The target is an HPt domain-containing protein from a Nitrospinaceae bacterium.

Target sequence: MDLQDGKCNRQRIVVNIDPDLEELIPGYLGNRLKDIQNAQALLSTGDFESIQRMGHTMKGSGGGYGFDFISAIGLALEEDAKEKNVKNIQASLNSLCDFLERVQVVYK

Starting minibinder: MESELKSFRKRMKSLKGNADPESIGLAGFRIVRLARAAARGAENPEEAALALLDEFRAQLRENAPKYLDEVEPVRQKIEKIVREEKERRAASQ

All structures and outcomes here are computed predictions, and none is an experimental measurement.

## Design 1

Q: What does E22I+F29M, in the binder's helix 2, do to the starting design?

A: It is predicted to weaken binding greatly, leaving no reliable pose. Binder E22 originally rests against target Y28, hydrogen-bonds to N31, forms a salt bridge with R32 and makes a backbone hydrogen bond with Y65. Binder F29 packs against target D18, D20 and L21. Isoleucine lacks the charge and methionine the ring, so either could be responsible.

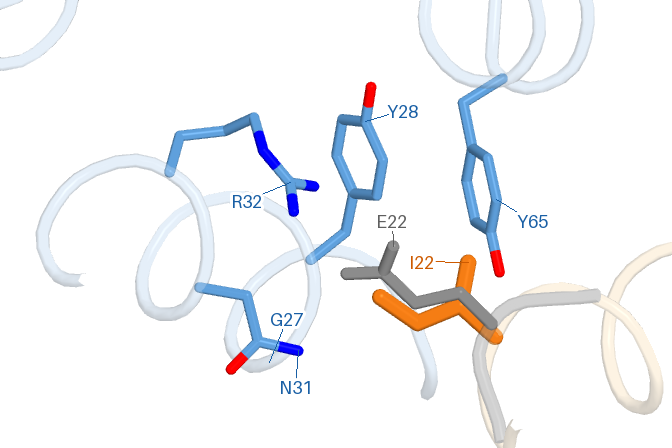
E22I laid onto the earlier pose, with the old side chain gray, the new one orange, and target residues including Y28, N31 and R32 blue. The close-ups each come from a single predicted structure, whose polar contacts are dashed; some don't hold up in repeat predictions, and the text doesn't count them.

## Design 2

Q: How does E22S+G25A+L26H+V32L compare with the incumbent, still the starting design?

A: It underperforms badly in silico, and its placement is uncertain. Serine cannot form the salt bridge to target R32, and histidine brings polarity where binder L26 lies against target G64 and Y65. Binder G25 and V32 only graze the target, though enlarging them might cause crowding.

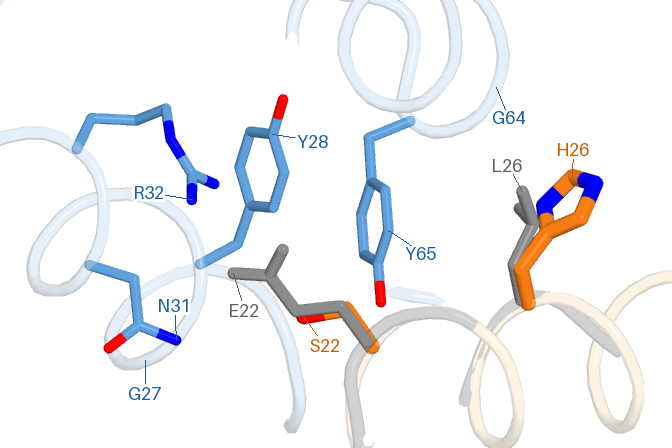
E22S and L26H overlaid on the earlier pose near target R32, G64 and Y65.

## Design 3

Q: What follows from L26V+F29R?

A: The design is predicted to bind far worse, with no dependable pose. Valine may be too short to cover target G64 and Y65, while arginine replaces the flat ring against target L21 with a flexible, charged chain.

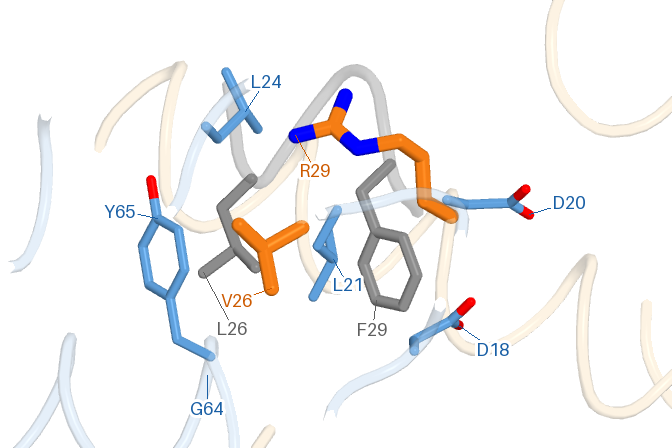
L26V and F29R beside target D20, L21, G64 and Y65.

## Design 4

Q: How does E22Y+F29A fare?

A: The pair is predicted to impair binding severely, and the complex is unresolved. Tyrosine offers target R32 no negative charge, and alanine removes most of the surface that meets target L21.

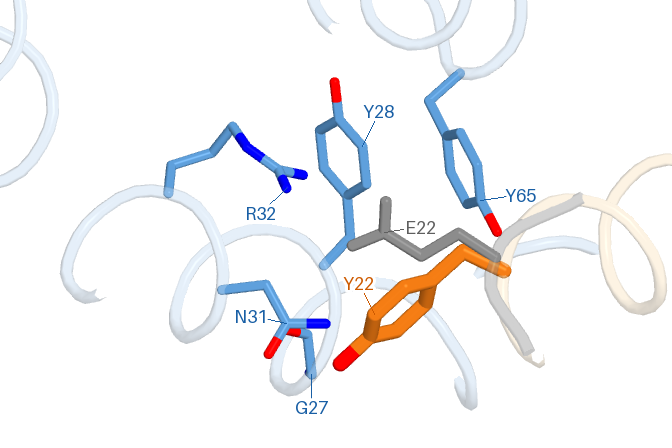
E22Y superimposed on the earlier pose near target Y28, N31 and R32.

## Design 5

Q: What about L26F+K77E, spanning helices 2 and 4?

A: It is predicted to weaken binding sharply, without a trustworthy pose. Binder K77 forms a salt bridge with target E23, which glutamate would probably repel. Phenylalanine may also be too bulky beside target G64 and Y65.

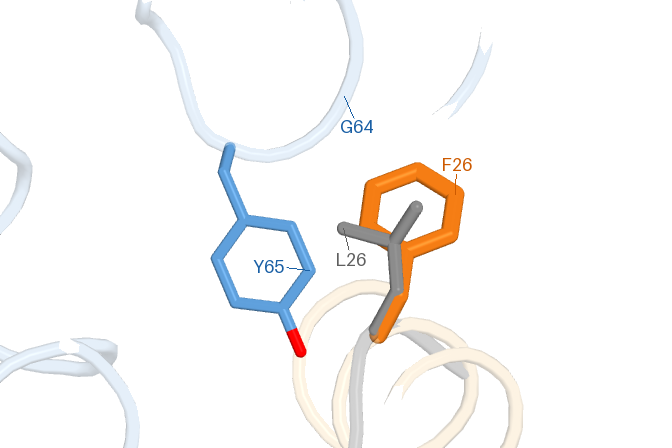
L26F laid onto the earlier pose beside target G64 and Y65.

## Design 6

Q: What happens with F29M+K77M?

A: This design underperforms heavily in silico and docks unconvincingly. Methionine keeps position 29 hydrophobic but lacks a ring to lay against target L21. At 77, it cannot pair electrostatically with target E23.

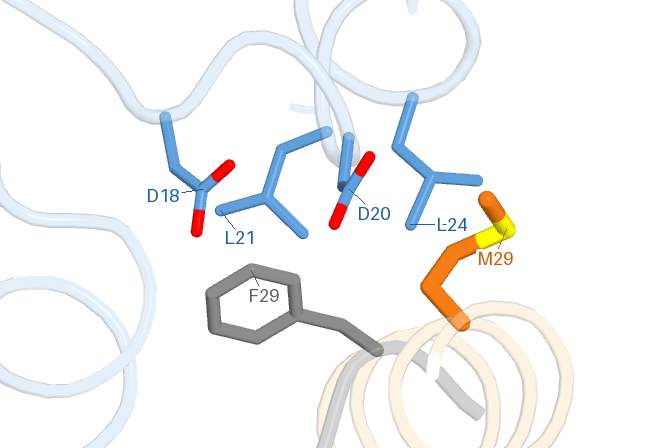
F29M near target D18, D20, L21 and L24.

## Design 7

Q: What is the effect of L52R+K86L, in helices 3 and 4?

A: It is predicted to improve binding and becomes the incumbent. Neither position touches the target consistently, before or after, so the contacts do not explain the gain. An effect on the binder's own fold is possible.

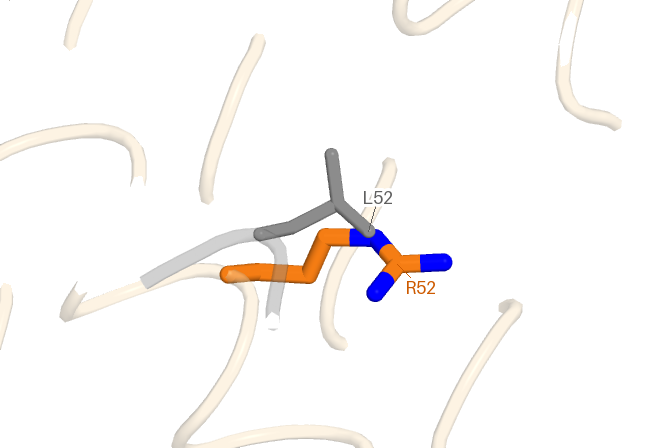
L52R, with no target residue close enough to draw.

## Design 8

Q: How does the new incumbent respond to L26A+F29Y?

A: The result is predicted to bind much worse, with no reliable pose. Alanine strips away most of the side chain covering target G64 and Y65. Tyrosine keeps the ring at 29 and adds a hydroxyl, but its own effect cannot be separated here.

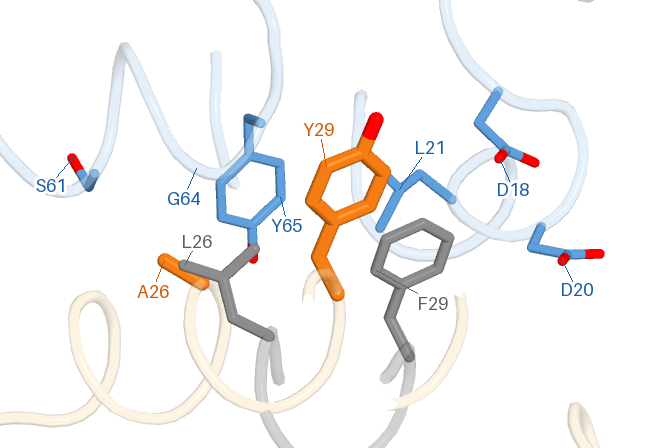
L26A and F29Y near target D18, L21, G64 and Y65.

## Design 9

Q: And F29Y+R33Y?

A: This is predicted to impair binding greatly, leaving the placement unclear. In the incumbent, binder R33 forms a salt bridge with target D18. Tyrosine cannot supply that charge, and two rings a helical turn apart might crowd each other.

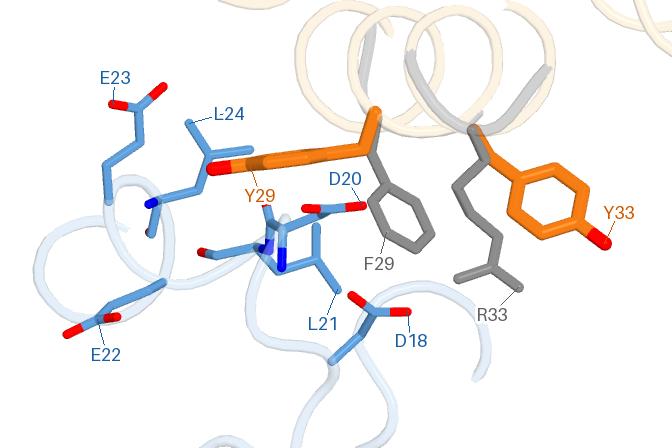
F29Y and R33Y overlaid on the earlier pose near target D18, D20 and L21.

## Design 10

Q: Where does F29D+K77L land?

A: It underperforms by a wide margin in silico, with no credible pose. Aspartate puts a negative charge near target D18 and D20, probably inviting repulsion, while leucine cannot keep the salt bridge to target E23.

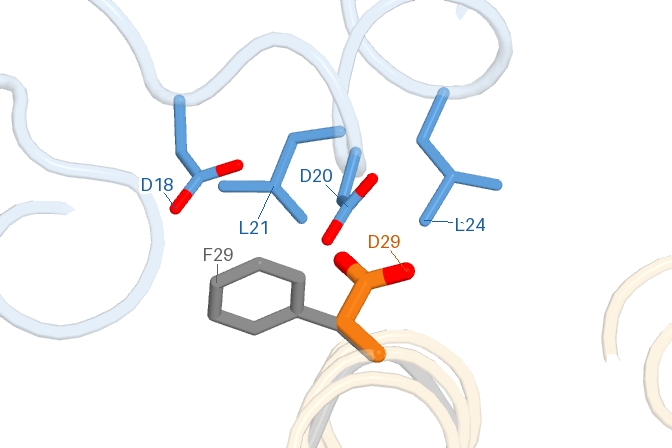
F29D superimposed on the earlier pose near target D18, D20 and L21.

## Design 11

Q: What comes of E22K+R36K?

A: It is predicted to weaken binding drastically, and no pose is dependable. Lysine at 22 would bring a like charge toward target R32. Binder R36 forms a salt bridge with target D20, and lysine there keeps the charge with less reach.

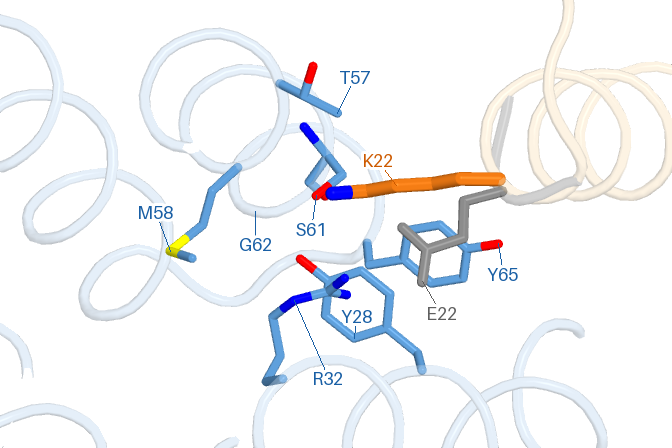
E22K laid onto the earlier pose near target Y28, R32 and Y65.

## Design 12

Q: How does E22D+F29Y compare?

A: It is predicted to strengthen binding and takes over as incumbent. Binder D22, shorter but still acidic, keeps glutamate's contacts with target Y28, N31, R32 and Y65. Binder Y29 retains the ring's packing and adds a hydrogen bond to target D18, while binder L26 gains a backbone hydrogen bond with target Y65.

Neither substitution can take sole credit. Still, tyrosine is tolerated here, which suggests that L26A and R33Y hurt designs 8 and 9, unless Y29 needs D22.

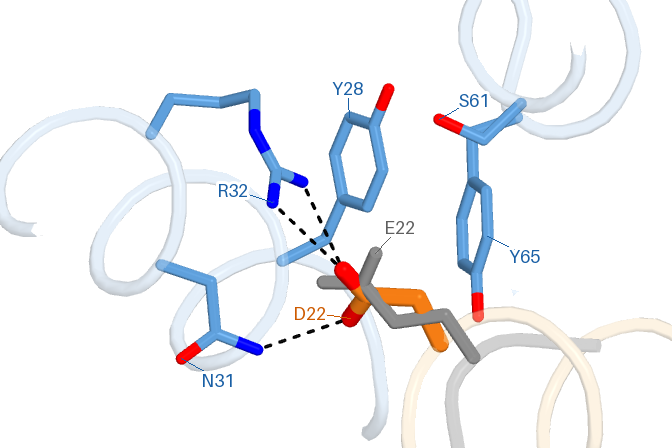
E22D beside target Y28, N31, R32 and Y65.

## Design 13

Q: What does M1P+F8Y+A42S+E70S do?

A: It outperforms the incumbent in silico and replaces it. Positions 1 and 42 lie in loops, 8 in helix 1 and 70 in helix 4. None holds a steady contact with the target in either design, so the reason is unclear.

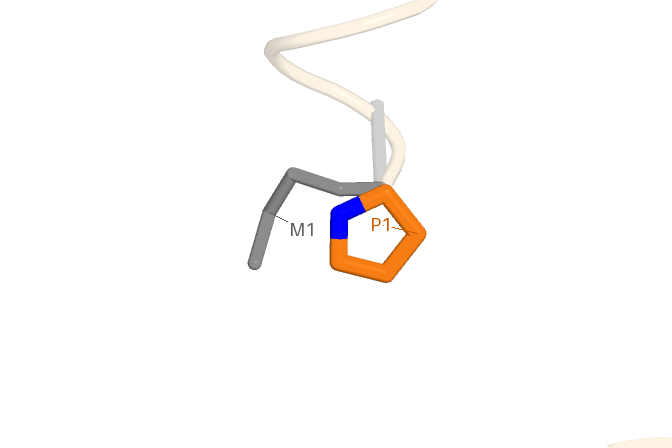
M1P, with no target residue near enough to show.

## Design 14

Q: What follows from K16G+Y29R?

A: The design is predicted to bind far worse. Binder R29 touches target L21 and hydrogen-bonds to the backbone of target D20, but tyrosine's contacts with target D18 disappear. Binder R36 also loses its salt bridge to target D20, although binder D22 gains packing on target Y65. Loop position 16 has no steady contact either way, making arginine the likelier cause.

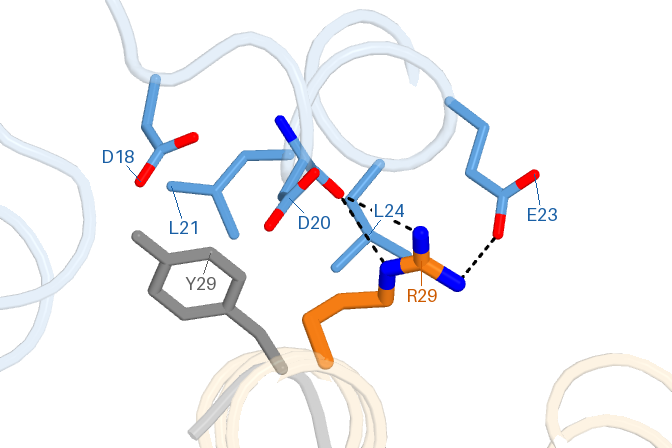
Y29R near target D18, D20 and L21.

## Design 15

Q: How does D20K+Y29W+R33K+R36F fare?

A: It is predicted to impair binding severely, with no trustworthy pose. Tryptophan is bulkier and lacks the hydroxyl that can bond to target D18, and phenylalanine cannot form the salt bridge to target D20. In the incumbent, binder D20 and R33 only brush target T57 and D18, respectively.

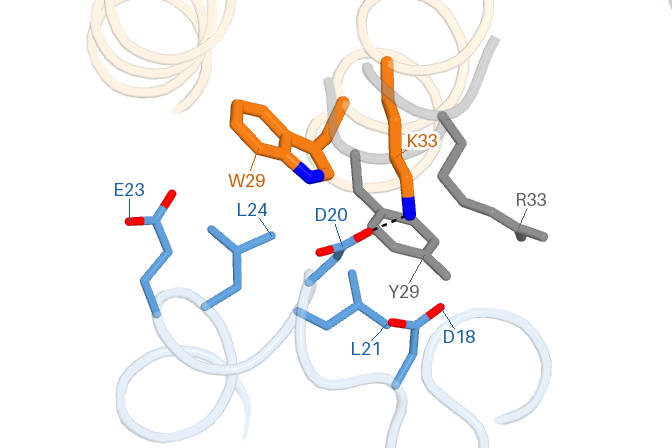
Y29W and R33K near target D18, D20 and L21.

## Design 16

Q: What about D22L+G25N+Y29K+R36D?

A: It underperforms greatly in silico, and its position is unresolved. Leucine removes the acid facing target R32, lysine removes the ring against target L21, and aspartate would set like charges together at target D20. Asparagine also adds bulk near target L24 and Y65.

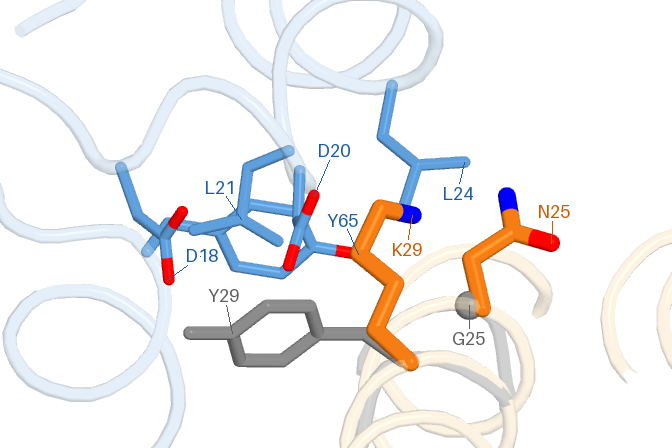
G25N and Y29K overlaid on the earlier pose near target L21, L24 and Y65.

## Design 17

Q: What is the effect of L26I+Y29R?

A: It is predicted to weaken binding substantially. Binder I26 still meets target Y65 but loses the backbone hydrogen bond and the contact with target G64. Binder R29 leaves target D18, packs against L21, E23 and L24, bonds to the D20 backbone and forms a salt bridge with E23. Binder D20 gains contact with target T57.

As in design 14, binder R36 loses its salt bridge to target D20, suggesting that arginine at 29 disturbs this pairing.

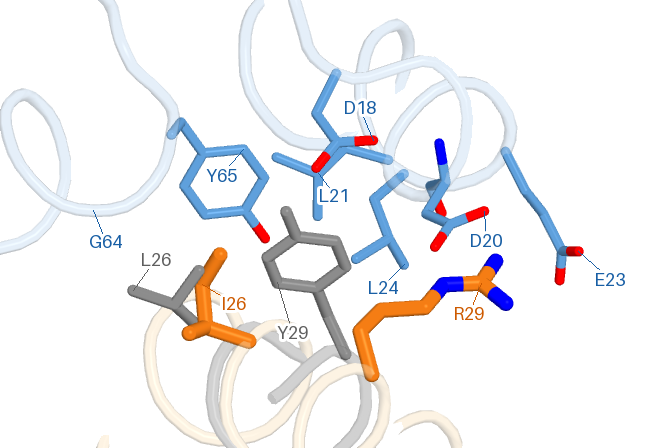
L26I and Y29R beside target L21, E23, G64 and Y65.

## Design 18

Q: How does L26F+R36W compare?

A: It is predicted to bind much worse, without a reliable pose. Tryptophan cannot replace arginine's charge at target D20. As in design 5, phenylalanine may fit poorly against target G64 and Y65, but both designs also remove a salt bridge partner.

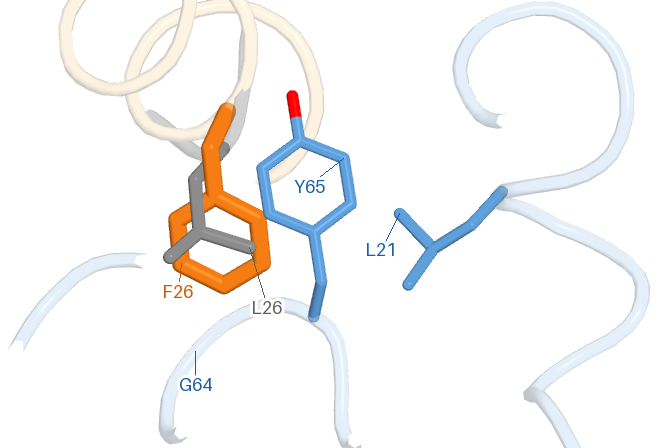
L26F near target L21, G64 and Y65.

## What the predictions favor

Design 13 is the best overall, carrying L52R+K86L, E22D+F29Y and M1P+F8Y+A42S+E70S. It is predicted to bind far better than the starting design, with a confidently modelled interface.

Final sequence: PESELKSYRKRMKSLKGNADPDSIGLAGYRIVRLARAAARGSENPEEAALARLDEFRAQLRENAPKYLDSVEPVRQKIEKIVREELERRAASQ

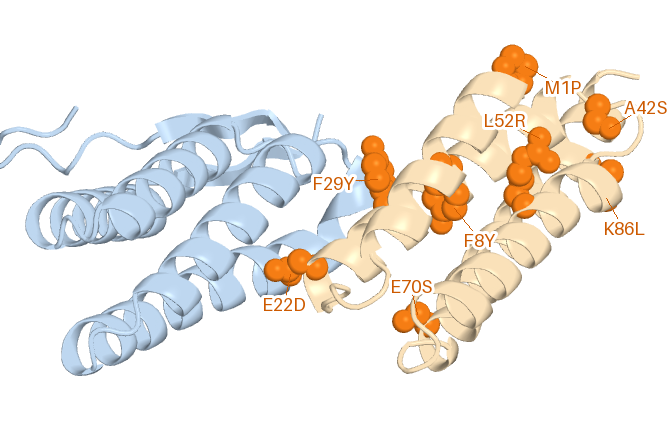
The final complex, with the target pale blue, the binder pale orange and side chains that differ from the start as orange spheres.

Binder helix 2 carries most of the interface. The predictions favor an acid at 22 facing target N31 and R32, leucine at 26 against target G64 and Y65, and an aromatic ring at 29 over target L21, with tyrosine also bonding to D18. They favor positive charges at binder R36 and K77, paired with target D20 and E23. Substitutions away from the interface can help too, for reasons the contacts leave open.

The modelled results argue against losing or reversing these charges, reshaping binder L26, replacing the ring at 29 with a small, flexible or charged side chain, and possibly putting tyrosine at 33. Every design combines substitutions, so these preferences are inferences from the overall pattern.